A surface that mixes charged side chains with exposed nonpolar ones poses an awkward chemical problem: a binder must cover the greasy parts without stranding polar groups away from water. The site here, on small ribosomal subunit protein uS7 from Gammaproteobacteria, was such a surface, built from helices and adjoining strands.

Target sequence: MPRRRVVAKREVLPDPKFHNIGLAKFINVIMKDGKKSVAEKITYGALDSVANSKGTDGLEAFQKAIENISPMVEVKSRRVGGATYQVPVEVRPERRIALAMRWLVEASRKRGEKSMGMRLAGEIADAFENKGTAVKKKEDTHRMAEANKAFSHFRF

The starting design, a 64-residue minibinder, met it with two helices: DEELRRARKLRQKRQDIVDDLKRKMDASPASAVVLKDNYEQAKQNLAQIEAFIKEYIERKRAAQ

A model of the two together, with the target as the first chain:
């Protein structure tokens, strides 16, 4: 009888410049085709740009931006009695950060600036001020969760 | 009818969300991409409450 081998949970090592695990996770999220050094250059360049334009520590601006993008609630598909419904759920802390990083990358890629570094810097700077497309995604996600909470009340 | 009144209020709230998302998406190419899934979900949520209201009215009318 074969036994399934227990696979150790992969740990994310801190990034090489700031020694920050959160930033290392973000570098992995923005990385394409396994090109980690390219993702690092883009990320560090964006933090430097934000630091210069906002007159603040770049890592602190990034952390504030992530906090501002992080959703507290979202809607999730649930199966109840064979039917599928969209219901509000509280977002677990690790998923909050993961969603925020994903939305930050997605919003950055759709900006009009000439390089990815400039696009990322612009979105971080906007999110730092509680503005921008990624923050709008968070706000609309919350609004939809609230509306679906009221619908589940009517299902009985 | 209190249940119908509450359902219609919810329907209007969901309609407002759909309209607001559409407005944001029309105003910005980045928003059009990033908010698309929210918009499609909001339209589905609106359709769900509209179907509920229709069925509720039909059931109430049939029960006399």
């Amino acid at each position: 009888m074969p036994r399934r081998r227990v696979v150790a949970k992969r740990e994310v090592l801190p990034d090489p410049k700031f020694h920050n695990i959160g930033l290392a996770k973000f570098i992995n999220v923005i990385m394409k085709d396994g090109k980690k050094s390219v993702a690092e250059k883009i990320t560090y360049g964006a933090l430097d740009s934000v630091a210069n334009s906002k007159g603040t520590d770049g890592l602190e601006a990034f952390q504030k931006a992530i906090e501002n993008i992080s959703p507290m609630v979202e809607v999730k598909s649930r199966r109840v009695g064979g039917a599928t419904y969209q219901v509000p759920v509280e977002v677990r802390p690790e998923r909050r950060i993961a969603l925020a990083m994903r939305w930050l990358v997605e919003a950055s890629r759709k900006r009009g600036e000439k390089s990815m570094g400039m696009r990322l810097a612009g979105e971080i700077a906007d999110a730092f001020e509680n503005k921008g497309t990624a923050v709008k995604k968070k706000e609309d996600t919350h609004r939809m969760a609230e509306a679906n909470k009221a619908f589940s009340h009517f299902r009985f | 009818d209190e249940e119908l009144r509450r359902a219609r209020k919810l329907r209007q709230k969901r309609q407002d969300i759909v309209d607001d998302l559409k407005r944001k998406m029309d105003a910005s190419p980045a928003s059009a991409v990033v908010l698309k899934d929210n918009y499609e979900q909001a339209k589905q949520n609106l359709a769900q409450i509209e179907a509920f209201i229709k069925e509720y009215i039909e059931r109430k009318r049939a029960a006399q």

No experiment stands behind what follows, since the structures and binding outcomes alike were computed. Each variant carried one edit to the working design, the best binder up to that point, and was compared with it.

## Variant 1: position 41

Glutamine 41 to methionine changed a residue of the binder's second helix that lay against target Met144. Scoring the edit suggested better binding, and it entered the working design. Met41 kept that contact and also reached target Val75 and Gln86, so a flexible nonpolar chain probably bridged helix and strands better than an amide.

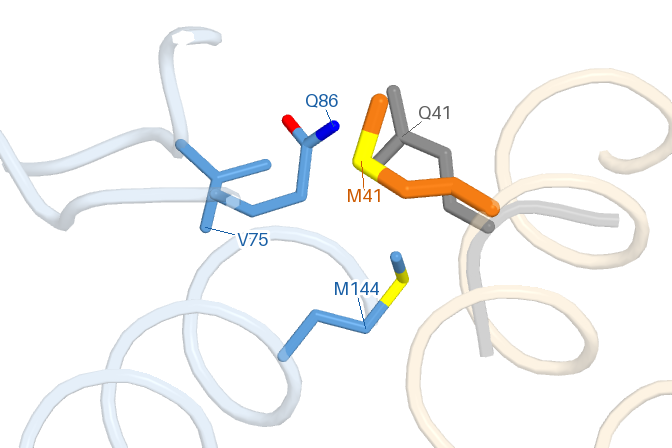
Glutamine 41 to methionine beside target Val75, Gln86 and Met144, with the old side chain gray, the new one orange and target residues blue. Throughout, dashed lines are the polar contacts of just the one model drawn; only those that persist from model to model count as bonds in the text.

## Variant 2: position 48

Glutamine 48 to alanine shortened a second-helix side chain that rested on target Phe151. The variant was predicted to bind far worse and was dropped. No reliable pose emerged; a methyl group may have been too short to cover the ring.

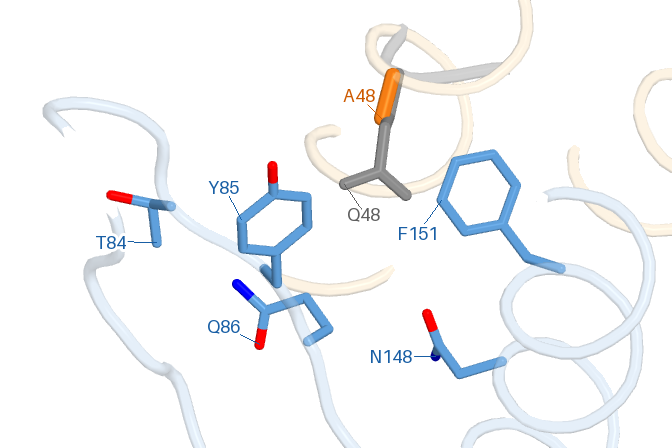
Glutamine 48 to alanine, with target Thr84, Tyr85, Gln86, Asn148 and Phe151.

## Variant 3: position 44

Glutamine 44 to leucine altered a second-helix residue with no lasting hold on the target. With leucine there, predicted affinity fell, so glutamine stayed. Leu44 found no steady partner either, and binder Gln48 lost touch with target Phe151. The edit perhaps added nonpolar surface without burying it.

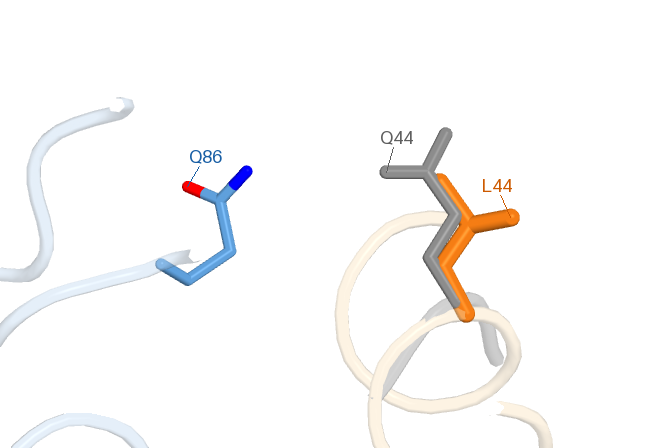
Glutamine 44 to leucine, with target Gln86.

## Variant 4: position 21

Leucine 21 to tyrosine replaced a first-helix residue lying against target Asp140. Versus the working design, modelled binding was far weaker, and the edit was discarded. The complex could not be placed with confidence, possibly because the ring needed more room than leucine.

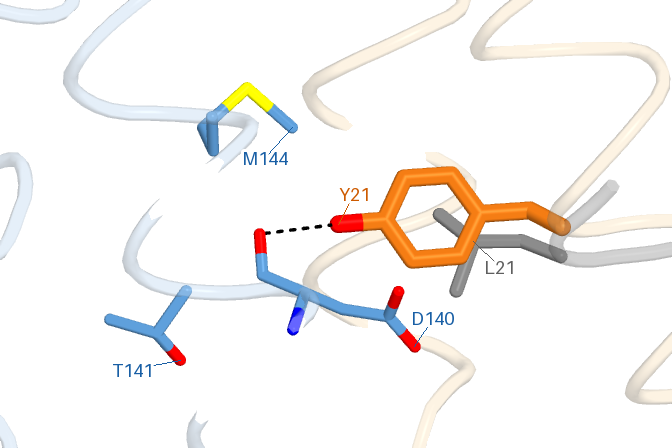
Leucine 21 to tyrosine, with target Asp140, Thr141 and Met144.

## Variant 5: position 34

Valine 34 to glutamine changed a second-helix residue nestled among target Ala107, Thr133 and Lys137, its backbone hydrogen-bonded to that lysine. Placed in the working design, it shifted predicted binding sharply for the worse and was not kept. The pose became uncertain; a longer, polar chain may not have fitted the hollow.

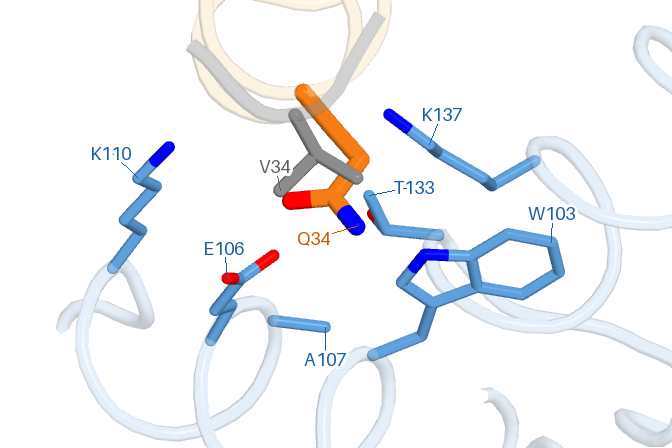
Valine 34 to glutamine, with target Trp103, Glu106, Ala107, Lys110, Thr133 and Lys137.

## Variant 6: position 7

Alanine 7 to serine added a hydroxyl where the first helix touched target Phe154. The calculation suggested much poorer binding, so alanine remained. No dependable complex resulted. Serine is more polar and less helix-friendly, and either property could have mattered beside the ring.

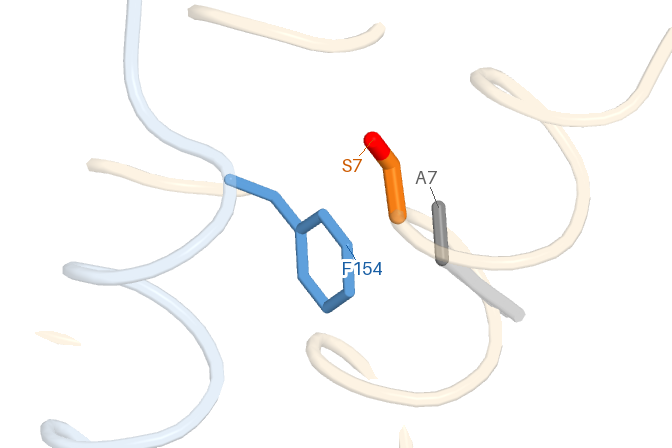
Alanine 7 to serine, with target Phe154.

## Variant 7: position 30

Alanine 30 to glutamate put an acid where the second helix sat against target Lys110. This variant was expected to bind far worse and was set aside. Although a salt bridge was conceivable, no convincing pose appeared, suggesting that the close approach needed a small residue.

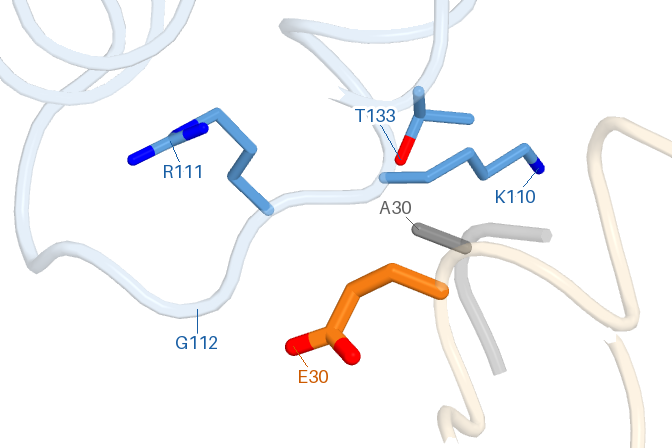
Alanine 30 to glutamate, with target Lys110, Arg111, Gly112 and Thr133.

## Variant 8: position 21

Leucine 21 to serine returned to the binder residue resting on target Asp140. With serine in place, computed affinity dropped steeply, and leucine was retained. The binding geometry was again unresolved. Since a larger and a smaller hydroxyl-bearing residue both fared badly, leucine's size and nonpolar character probably suited this spot.

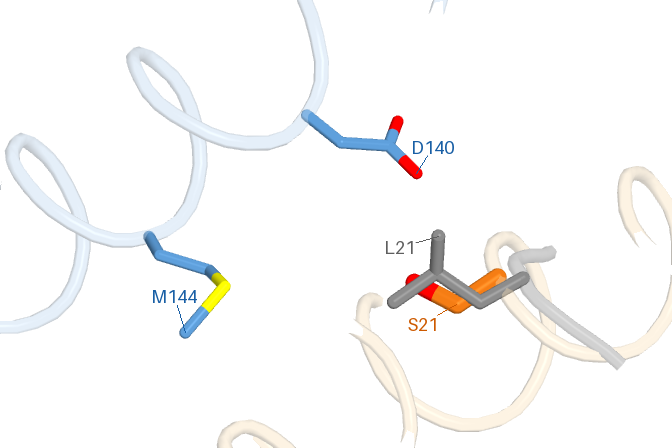
Leucine 21 to serine, with target Asp140 and Met144.

## Variant 9: position 24

Lysine 24 to proline replaced a first-helix residue that formed a salt bridge with target Asp140, close to the like-charged target Arg143. Against the working design, it was predicted to bind far worse and was rejected. No trustworthy pose remained. Proline both removes the charge and disrupts helices, and these effects could not be separated.

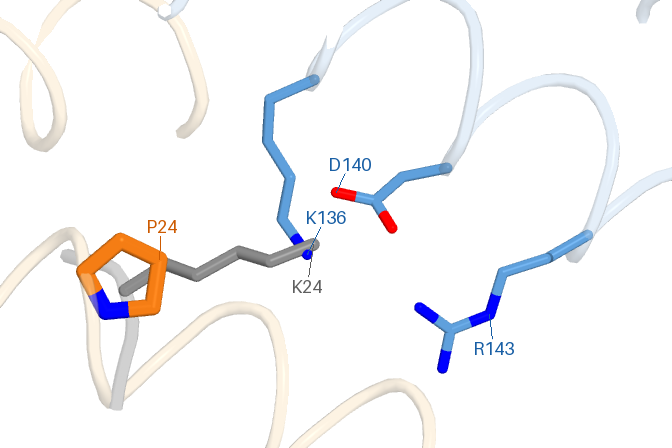
Lysine 24 to proline, with target Lys136, Asp140 and Arg143.

## Variant 10: position 34

Valine 34 to isoleucine added one carbon to the side chain held among target Ala107, Thr133 and Lys137. The edit moved modelled binding in a strongly unfavorable direction, so valine stayed. As with glutamine, the complex was poorly defined. Both replacements were larger, which pointed to limited space rather than polarity alone.

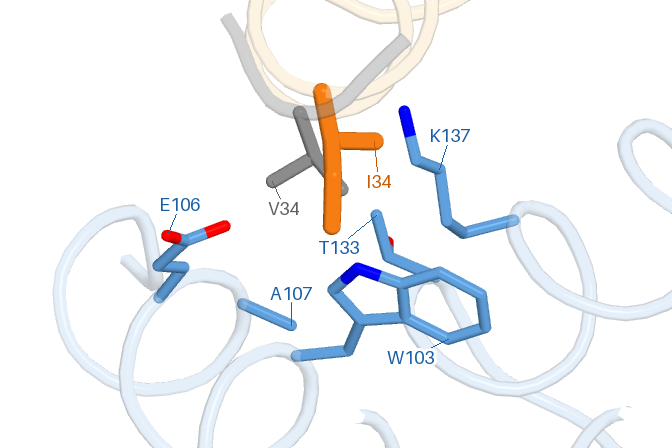
Valine 34 to isoleucine, with target Trp103, Glu106, Ala107, Thr133 and Lys137.

## Variant 11: position 38

Asparagine 38 to proline changed a second-helix residue that hydrogen-bonded to target Lys137 and Thr141 and lay against Lys137 and Met144. Scoring suggested far poorer binding, and the edit went no further. The model gave no firm pose. Proline lacks the side-chain amide behind those bonds and may also have bent the helix.

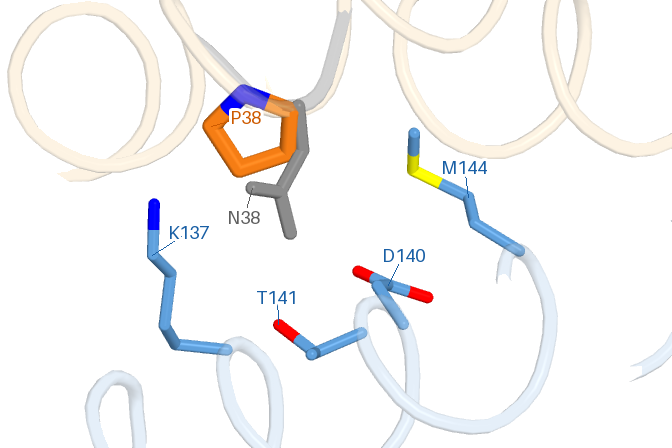
Asparagine 38 to proline, laid onto the earlier design's pose, with target Lys137, Asp140, Thr141 and Met144.

## Variant 12: position 3

Glutamate 3 to threonine altered a residue near the start of the first helix that touched target Phe154. The variant was predicted to bind about as well and was not adopted. Thr3 touched the same ring, so the charge seemed dispensable.

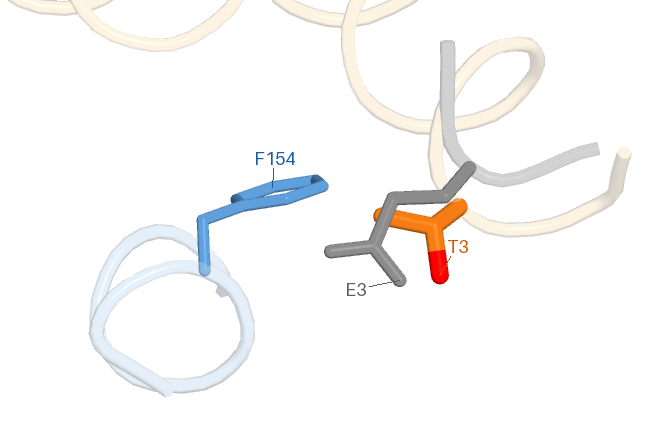
Glutamate 3 to threonine, with target Phe154.

## Variant 13: position 45

Asparagine 45 to serine shortened a second-helix residue that only grazed target Gln86, Met144 and Asn148. With serine there, predicted affinity rose, and the edit was carried forward. Ser45 hydrogen-bonded to target Asn148 and binder Gln44 to target Gln86, although binder Gln48 slipped off target Phe151. The shorter chain probably let these polar groups align.

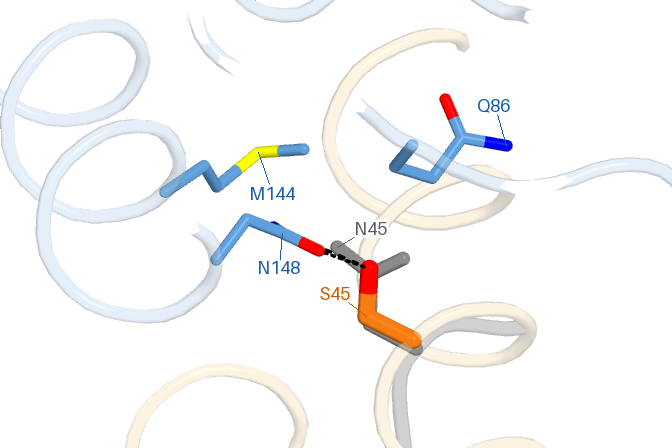
Asparagine 45 to serine, with target Gln86, Met144 and Asn148.

## Variant 14: position 13

Lysine 13 to glutamate reversed the charge of a first-helix residue that had no consistent target partner. Versus the working design, computed binding was about equal, and lysine stayed. Glu13 also remained unpartnered, while binder Ser45 gained a hydrogen bond to target Gln86. Charge here apparently mattered little.

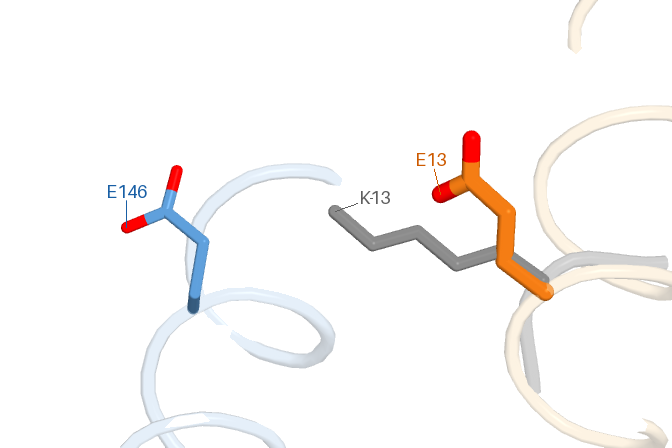
Lysine 13 to glutamate, with target Glu146.

## Variant 15: position 38

Asparagine 38 to aspartate swapped an acid for the binder amide bonded to target Lys137 and Thr141. In the working design, this shifted predicted binding far downward, so asparagine was kept. No pose was credible. Aspartate keeps the shape but cannot donate a side-chain hydrogen bond, and target Asp140 may have repelled it. Together with proline, it suggested a need for the neutral amide.

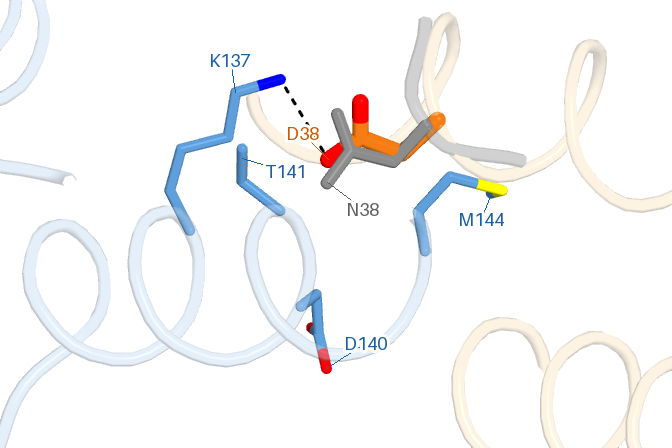
Asparagine 38 to aspartate, with target Lys137, Asp140, Thr141 and Met144.

## Variant 16: position 17

Isoleucine 17 to asparagine made a first-helix residue polar where it leaned on target Arg143. The calculation indicated much weaker binding, and the edit was abandoned. The binder's placement became doubtful, perhaps because arginine's hydrocarbon stem had lost a nonpolar partner.

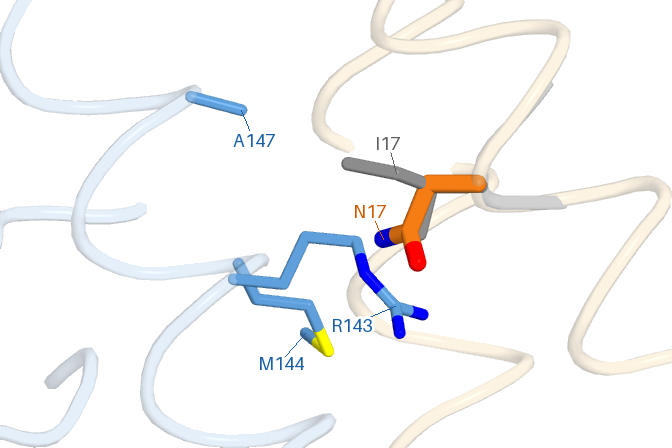
Isoleucine 17 to asparagine, laid onto the earlier design's pose, with target Arg143, Met144 and Ala147.

## Variant 17: position 35

Leucine 35 to isoleucine moved the branch point of a second-helix side chain lying against target Lys137. The variant was predicted to bind far worse, so leucine remained. Ile35 made no steady target contact, and binder Phe52 lost its contact with target Phe151. Branching nearer the backbone probably cost the reach to the lysine.

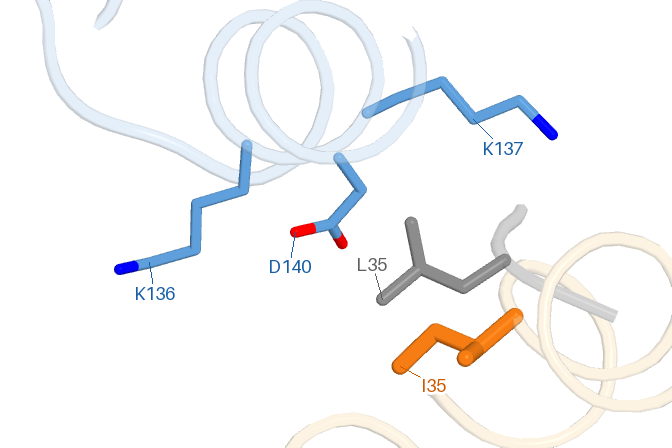
Leucine 35 to isoleucine, with target Lys136, Lys137 and Asp140.

## Variant 18: position 14

Arginine 14 to phenylalanine replaced a first-helix residue that hydrogen-bonded to the backbone of target Ala147 and rested on target Phe151. With phenylalanine there, predicted affinity rose greatly, and the edit was kept. Phe14 packed against target Ala147, Asn148 and Phe151; burying a ring there was probably worth more than the lost hydrogen bond. Binder Lys13 now touched target Ala147, binder Asp20 packed against target Arg143, and binder Asp37 formed a salt bridge with target Lys137, although binder Phe52 left Phe151.

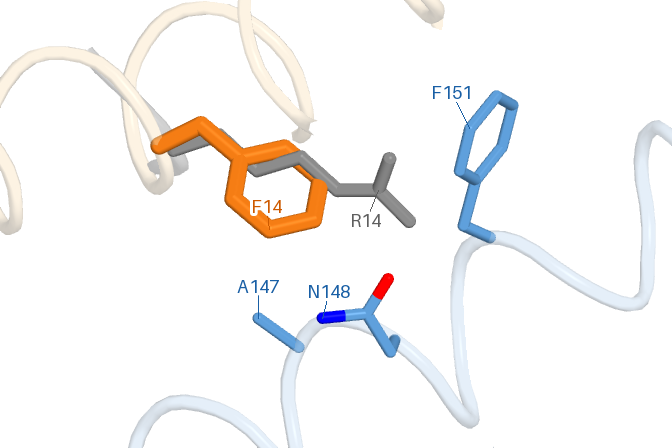
Arginine 14 to phenylalanine, with target Ala147, Asn148 and Phe151.

## The resulting design

The best design combined Phe14, Met41 and Ser45. It had a confidently modelled interface and was predicted to bind far better than the starting design.

Final sequence: DEELRRARKLRQKFQDIVDDLKRKMDASPASAVVLKDNYEMAKQSLAQIEAFIKEYIERKRAAQ

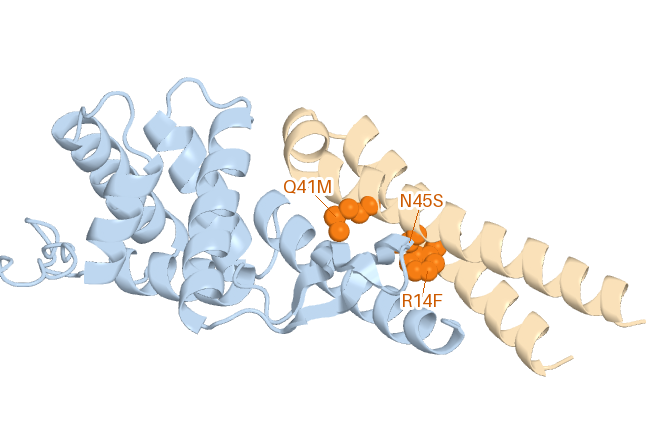
The whole final complex, with the target pale blue, the binder pale orange and side chains that differ from the start as orange spheres.

## What the predictions favored

The predictions favored nonpolar cover for target Ala147, Phe151 and Phe154, supplied by an aromatic ring at binder position 14, alanine at 7, and the unedited Leu10, Ile49 and Phe52. Position 48 did better with glutamine's reach than with alanine. Toward the target's strands, they favored methionine at 41 and a small hydrogen-bonding serine at 45.

Around the charged part of the site, they favored closely fitting nonpolar residues: binder Ile17 on target Arg143, Leu21 on Asp140, Ala30 on Lys110, and Val34 and Leu35 on Lys137. Binder Asn38 supplied a neutral amide for target Lys137 and Thr141, while binder Asp20, Lys24 and Asp37 paired with target Arg143, Asp140 and Lys137, respectively.

The predictions argued against proline at 24 or 38, acids at 30 or 38, extra bulk at 21 or 34, small polar residues at 7, 17 or 21, isoleucine at 35 and leucine at 44. Positions 3 and 13 tolerated the edits tried, but within the packed interface even one added carbon could be costly.